# Fitting a minibinder to acyl carrier protein

How does a small protein hold on to a surface that is both oily and acidic? The target, bacterial acyl carrier protein, offers a site where nonpolar side chains lie among carboxylates and small polar groups. A binder must cover the former without stranding the latter away from water or a partner.

The target sequence: MENRIKEIIVAILKESGNYKEDIKFEPSSHLRDDLGMDSFNLAELTVYVEEEFDIDIFEDGIVNTVSEIYAKLSK

The starting binder, 90 residues long: QRSRKARLKDDFILLFSQELEDLARAIERGGDPAEIERARRNAESDMEQFLRKFMPEGPGALFRRFTDSDDPRVLLVNLVMALAELEALQ

Predicted complex (target, then binder):
């Protein structure tokens, strides 16, 4: 699950040209500030996660960190 | 069952609304001009990128409103109007 989330985020960043090979992917990483996702990247993330895990991670509000994504998926 | 395009639009609107609220609070507090400028540029870039991908032929007039102002209050109003127009396109 956690490795899959990283794969999805990396794929989105690569598609948009925002990917940096030295990104710090940790539970505390901020999606915008640390991983460099813009608002469109984040919208893509929610769509891909919903398609794969059948969970809308923004259903109860916007999440900002990797650990918040994990919390939504563990429910 | 929303389509992928409709889901992307709805999620962008949600995320961008939060971004505009943050910009509005920064302007209202009269905080660090550099922080306001960064928030302004981020919002401008996010809307521009979305419009280029979501509407490839693009509403040129809408895009130009973002790029024609150095006043963050004017830009904020323009971005709010742009978001409302985007929301109405459904």
């Amino acid at each position: 699950m956690e490795n899959r989330i990283k794969e999805i985020i990396v794929a989105i960043l690569k598609e948009s040209g925002n990917y940096k090979e030295d990104i710090k992917f940790e539970p505390s990483s901020h999606l915008r500030d640390d991983l460099g996702m813009d608002s469109f990247n984040l919208a893509e993330l929610t769509v891909y996660v919903e398609e794969e895990f059948d969970i809308d991670i923004f259903e109860d509000g916007i999440v900002n960190t990797v650990s918040e994504i994990y919390a939504k998926l563990s429910k | 069952q929303r389509s992928r395009k409709a889901r992307l639009k709805d999620d962008f609107i949600l995320l961008f609304s939060q971004e505009l609220e943050d910009l509005a609070r920064a302007i209202e507090r009269g905080g660090d001009p550099a922080e306001i400028e960064r928030a302004r540029r981020n919002a401008e870039s996010d809307m521009e990128q979305f419009l280029r991908k979501f509407m490839p032929e693009g509403p040129g007039a809408l895009f130009r409103r973002f790029t024609d102002s150095d006043d963050p209050r004017v830009l904020l109003v323009n971005l709010v109007m742009a978001l409302a127009e985007l929301e109405a396109l459904q």

Every structure and binding effect here is predicted by computer, not measured in a laboratory.

The binder's first helix runs past the target's V47, A43, S39, F58 and I62, while its second meets the target's R32 and F40. Each variant makes swaps in the binder and is compared with the parent sequence, the best design so far. Only variants that beat the parent are carried forward.

## The two contact helices

Would F to Y at position 12, with L to F at position 15, hurt the binder's grip? Yes, binding is predicted to weaken. The binder's F12 lies against target S39, and its L15 among target S39, L42, A43, F58 and I62. The variant has no reliable docked structure, so crowding by the larger side chains is only a guess.

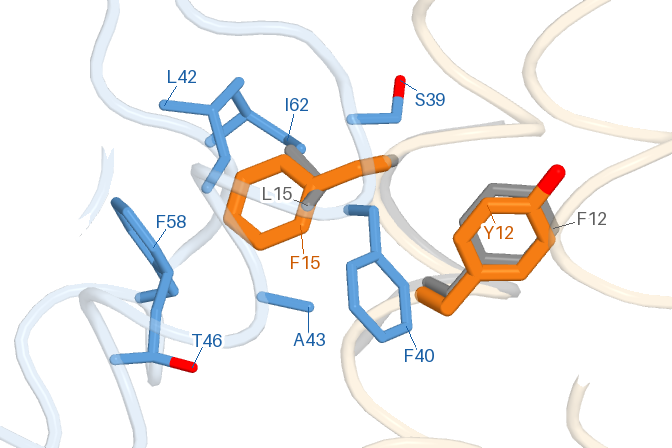
L to F at 15 and F to Y at 12 near target S39, A43 and F58, with old side chains gray, new ones orange and target residues blue. Here and below, any dashes link polar atoms that lie close in one sampled model; only those that persist from model to model count as bonds in the text.

What happens with L to I at position 14 and K to E at position 53? Binding probably deteriorates. The parent's L14 covers target F58 and I62, and its K53 rests on target F40. The new pose is uncertain, though adding negative charge beside an acidic target may be unhelpful.

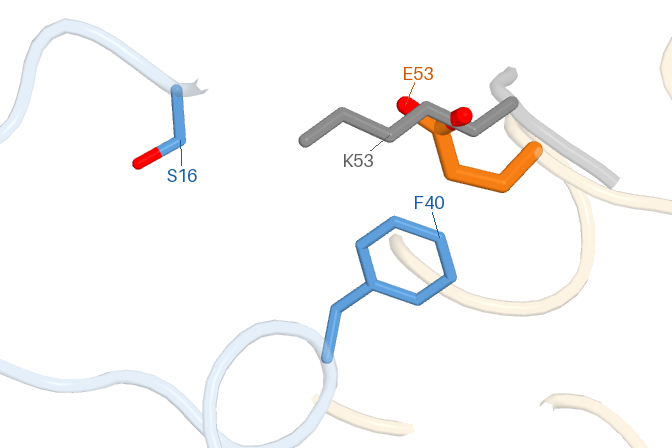
K to E at 53, near target S16 and F40.

Is binding lost with Q to H at position 49? No, a gain is predicted. Glutamine only grazes target D38, whereas histidine hydrogen-bonds to it and rests against both D38 and F40. A flat, polar ring seems suited to a spot where an acid adjoins an aromatic group. H49 joins the parent sequence.

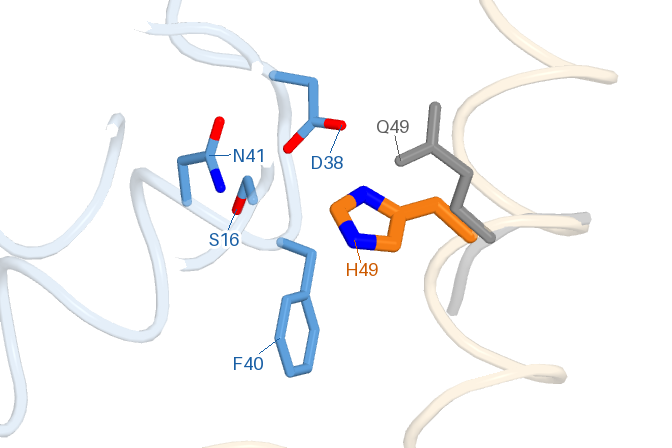
Q to H at 49, near target D38 and F40.

Would L to T at position 8, with F to M at position 12, hurt? Yes, modelled binding weakens sharply. The parent's L8 covers target A43, E44 and V47, and its F12 meets S39. No dependable pose emerges, but a small polar threonine and a flexible methionine plausibly supply less firm nonpolar surface.

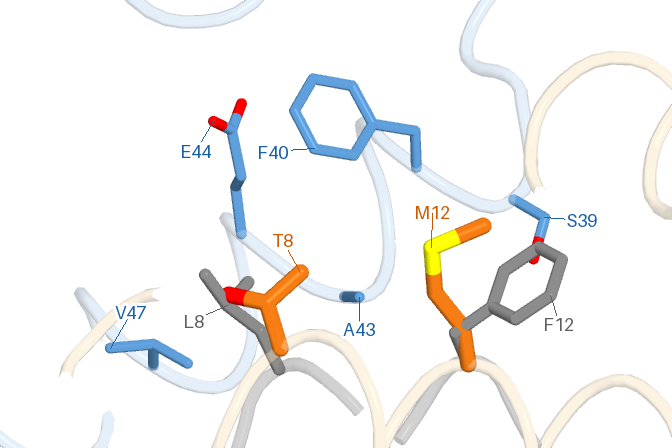
L to T at 8 and F to M at 12, near target S39, A43 and V47.

What happens with L to I at position 8 and L to A at position 15? Binding probably improves. I8 keeps target V47 and trades A43 and E44 for F40. A15 gives up most of leucine's contacts but stays on target S39 and gains a backbone hydrogen bond with target R32. The binder's F12, F16 and D46 also reach target F40, S39 and D38, respectively, so a smaller side chain may let the helices settle differently. Both swaps are kept.

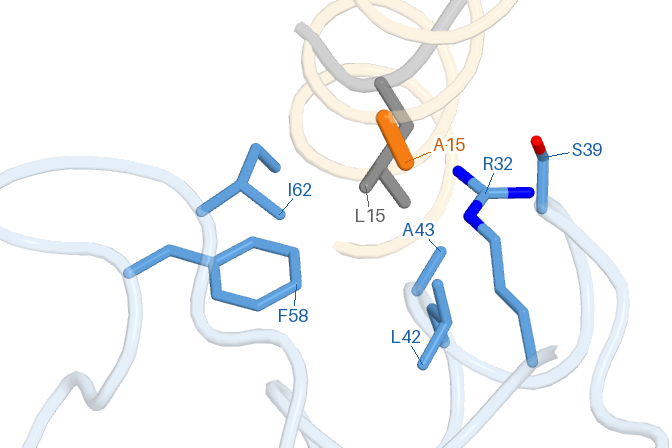
L to A at 15, near target R32, S39 and L42.

Is binding lost with F to E at position 50? Yes, the predicted decline is steep. The binder's F50 packs against target F40, and with glutamate there is no trustworthy pose. This lone swap suggests that the target's ring needs a nonpolar partner here, especially with the acidic D38 nearby.

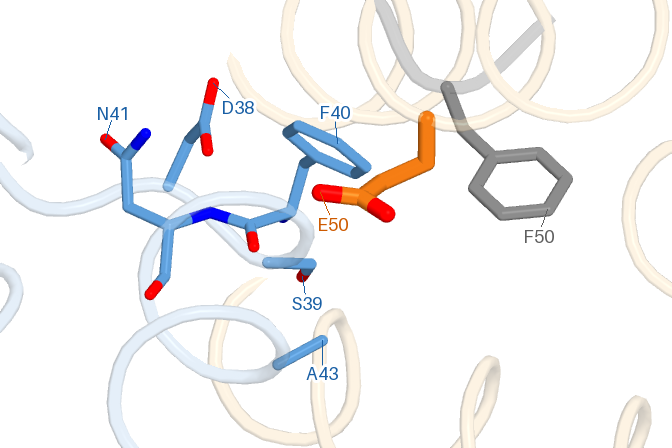
F to E at 50, laid onto the parent's pose near target D38 and F40.

## The first helix and its neighbors

Would L to K at position 14, with A to Q at position 15, hurt? Yes, weaker binding is expected. K14 abandons target F58 and I62. Q15 reaches F58 but loses alanine's contacts with target R32 and S39. Long polar side chains seem poor replacements along this stretch.

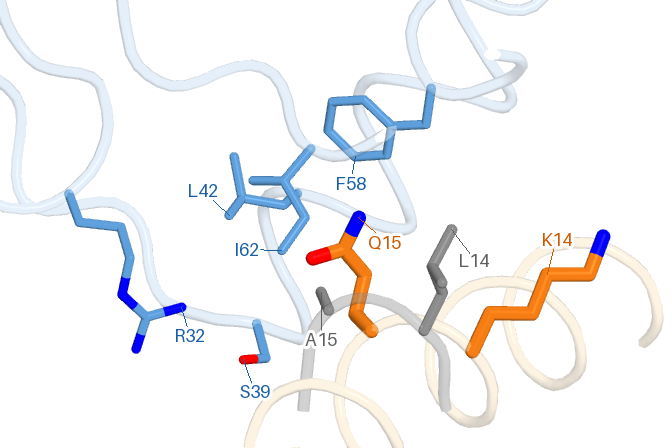
A to Q at 15 and L to K at 14, near target R32, F58 and I62.

What happens with Q to S at position 1, D to K at 11, F to Q at 16 and E to K at 19? Binding probably improves. K11 turns a like-charge encounter with target D56 into a salt bridge, and Q16 adds a hydrogen bond to target S39. Position 1 makes no lasting contact either way. K19 looks costly, giving up a salt bridge with target R32 and a hydrogen bond to S39, and putting like charges together. All four swaps go forward, with no way to assign the credit.

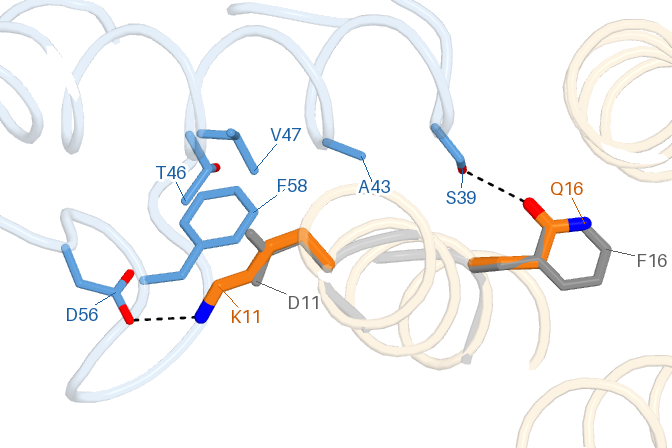
D to K at 11 and F to Q at 16, near target S39, T46 and D56.

Is binding lost with A to M at position 15 and K to I at position 19? Yes, it is predicted to decline. I19 removes the like-charge pairing but only brushes target S39 and I62. M15 reaches target L42 and F58, yet the backbone bond with R32 disappears, and the binder's L14 leaves F58 and I62. Bulk at 15 may displace its neighbors.

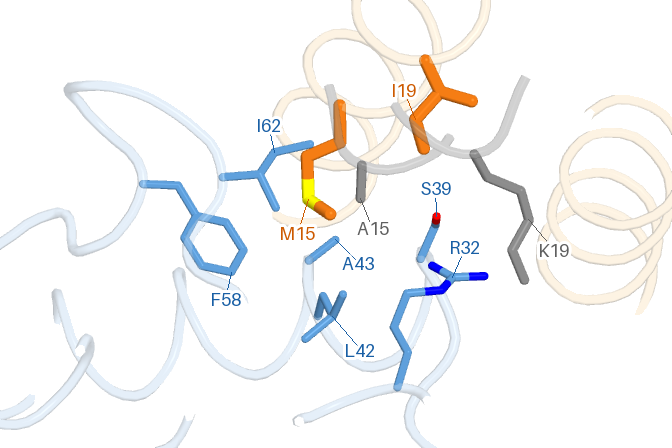
A to M at 15 and K to I at 19, near target R32, L42 and F58.

Would F to Y at position 12, with K to S at position 53, hurt? Yes, the computed grip weakens. Y12 still meets target S39 and F40, and S53 still meets F40. The visible loss lies elsewhere, in the salt bridge from binder D46 to target R32, and either swap could be responsible.

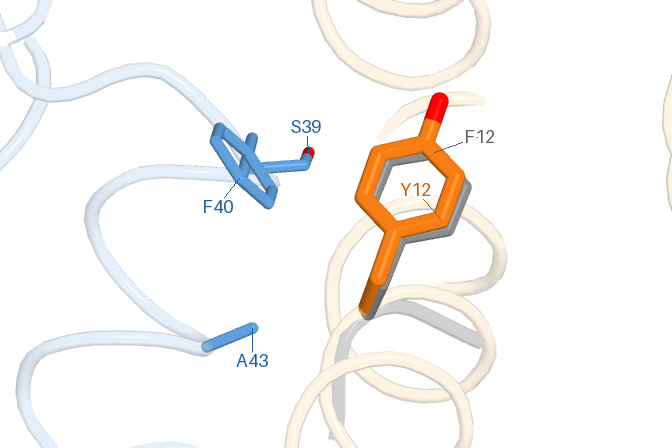
F to Y at 12, near target S39 and F40.

What happens with R to L at position 4 and K to V at position 11? Binding probably deteriorates badly. L4 touches target V47 and V11 touches A43 and F58, but their salt bridges to target E51 and D56 are gone. The binder's R7 gains a bridge to target E50, apparently too little to compensate. These acids seem to favor positive partners.

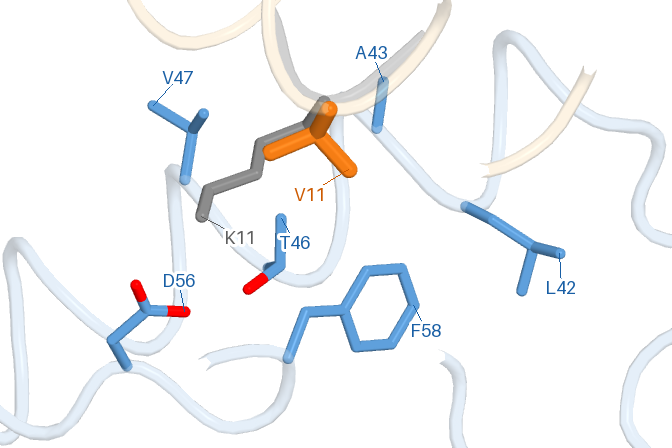
K to V at 11, near target A43, D56 and F58.

Is binding lost with F to M at position 12 and K to F at position 19? Yes, a large decline is predicted. M12 keeps target S39 and F40, and F19 gains packing against R32, L42 and I62. However, the hydrogen bonds from binder A15 to R32 and Q16 to S39 vanish. The new ring may disturb that polar arrangement.

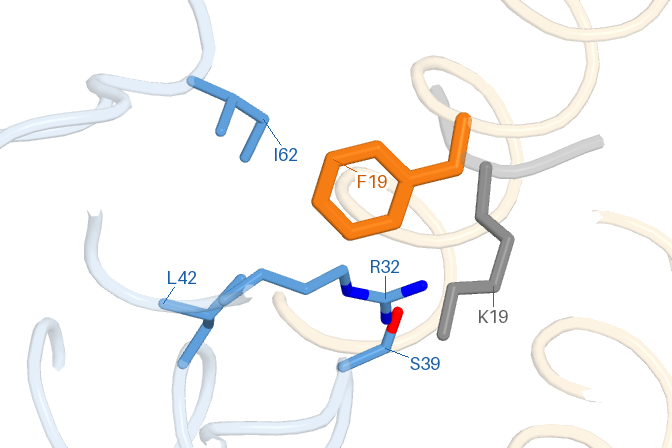
K to F at 19, near target R32, L42 and I62.

Would R to E at position 7, with F to Y at position 12, hurt? Yes, binding should weaken in the model. Arginine lies on target V47 and pairs with E51, whereas glutamate loses both interactions and faces E51 with like charge. Y12 keeps the same partners, making charge reversal the clearer suspect, though it is not tested alone.

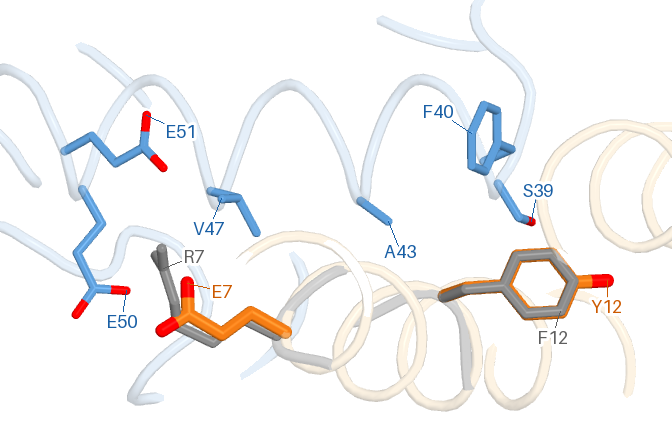
F to Y at 12 and R to E at 7, near target F40, V47 and E51.

## Around the target's F40 and beyond

What happens with F to L at position 54 and L to I at position 86? Binding probably improves. L54 packs against target F40 just as phenylalanine does, and position 86, in the third helix, has no steady contact before or after. The contacts do not explain the gain. Both swaps enter the parent sequence.

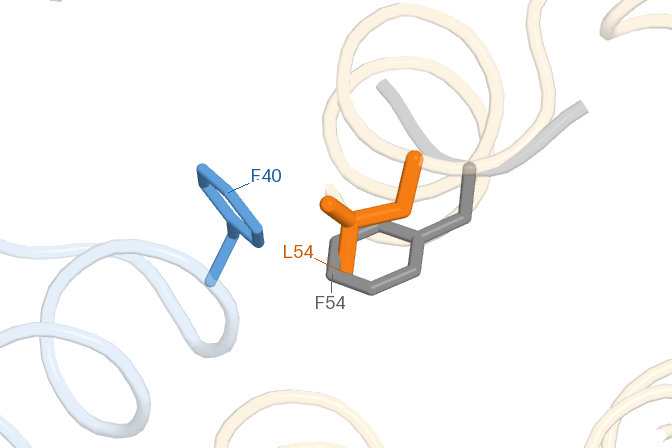
F to L at 54, beside target F40.

Is binding lost with I to L at position 8 and D to E at position 46? Yes, it is expected to fall sharply. L8 leaves target F40 for A43 and E44. E46 still hydrogen-bonds to the target's S39 but loses its backbone and the R32 salt bridge, while binder H49 loses its bond to D38. One extra methylene may spoil a closely spaced network, although position 8 could share the blame.

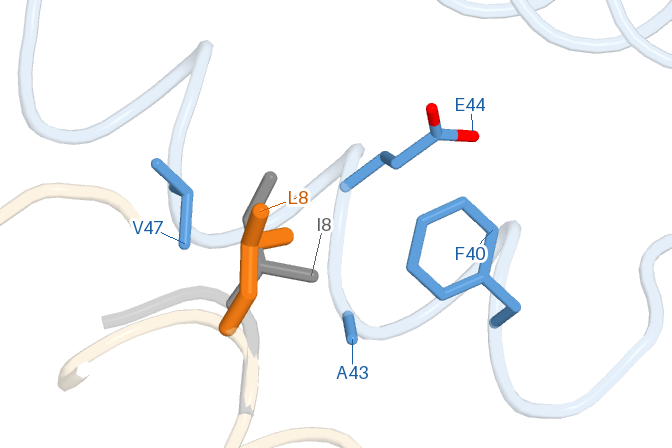
I to L at 8, near target F40, A43 and V47.

Would K to S at position 53, with M to Y at position 55, hurt? Yes, weaker binding is predicted. S53 retains target F40, and loop position 55 makes no stable contact either way. Binder D46 again loses target R32, as in the earlier S53 variant, hinting that lysine supports that bridge indirectly.

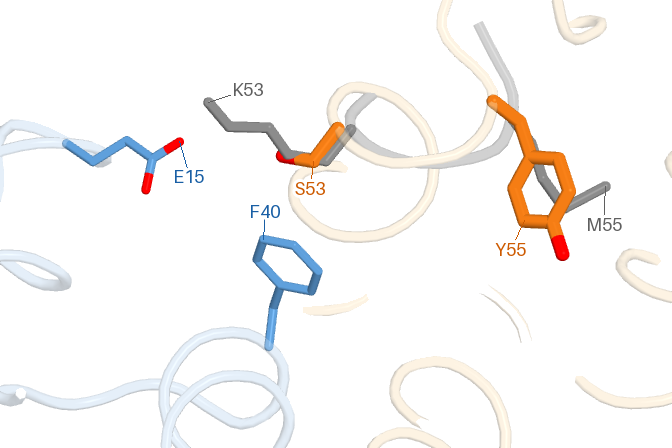
K to S at 53 and M to Y at 55, near target E15 and F40.

What happens with R to K at position 4 and L to F at position 14? Binding probably deteriorates greatly. K4 preserves arginine's contacts with target Y48 and E51. F14 keeps target F58 but loses I62, and neighboring A15 comes away from target R32 and S39. The ring may fit poorly, though the swaps are not separated.

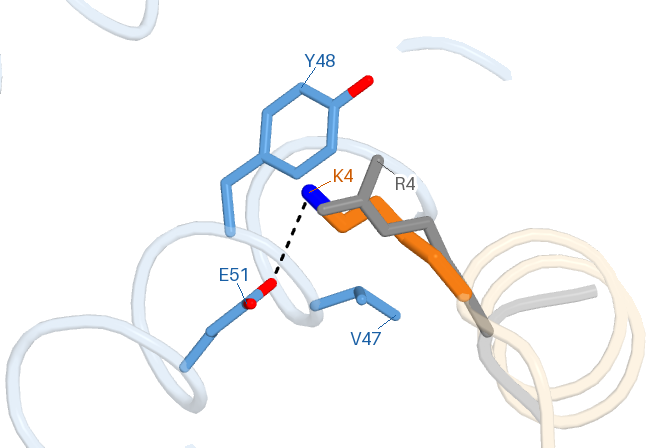
R to K at 4, near target Y48 and E51.

Is binding lost with R to D at position 25 and P to E at position 33? Yes, the predicted loss is large. Neither position steadily touches the target before or after, so contacts offer no explanation. Added negative charge or a change in the binder's fold might matter.

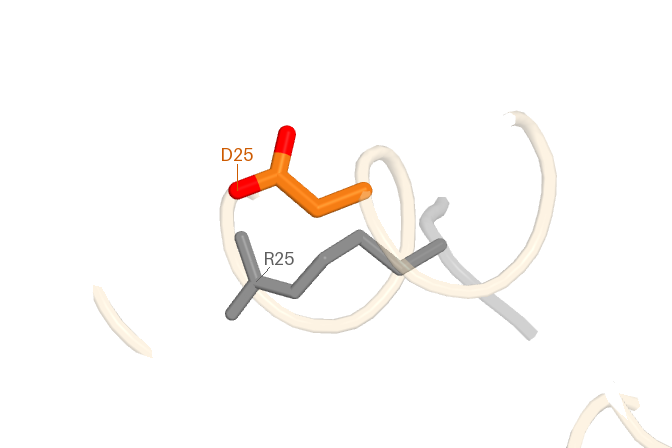
R to D at 25, with no target residue close enough to draw.

## What this target asks of a binder

The best design is the variant that introduces L54 and I86, and it is predicted to bind far better than the start, with a confidently modelled interface.

Its sequence: SRSRKARIKDKFILAQSQKLEDLARAIERGGDPAEIERARRNAESDMEHFLRKLMPEGPGALFRRFTDSDDPRVLLVNLVMALAEIEALQ

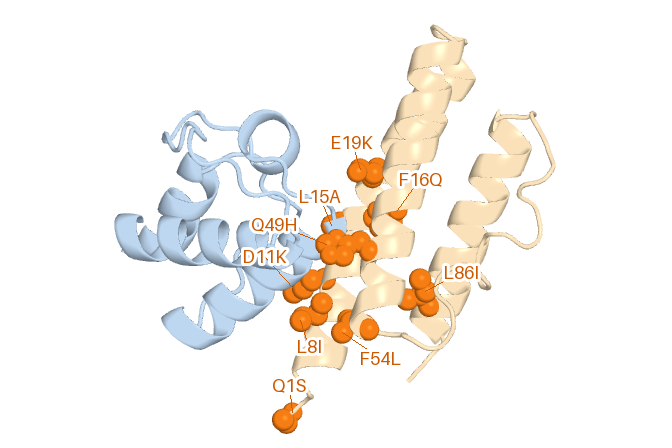
The final complex, with the target pale blue, the binder pale orange and side chains that differ from the start as orange spheres.

The predictions favor nonpolar cover for the target's F40, supplied by binder I8, F12, F50 and L54, with H49 and K53 alongside. They also favor leucine at 14, against target F58 and I62, and positive side chains at 4, 7 and 11, facing target E51 and D56.

Around the target's R32, D38 and S39, precise fit seems to matter more than bulk. The favored binder has a small alanine at 15, hydrogen-bonding glutamine at 16 and histidine at 49, and a short aspartate at 46.

The predictions argue against an acid at 50, the loss of positive charge facing the target's carboxylates, and large side chains at 15 or oily ones at 19. Only the swaps at 49 and 50 are tested alone, so the other preferences remain inferences from combined changes.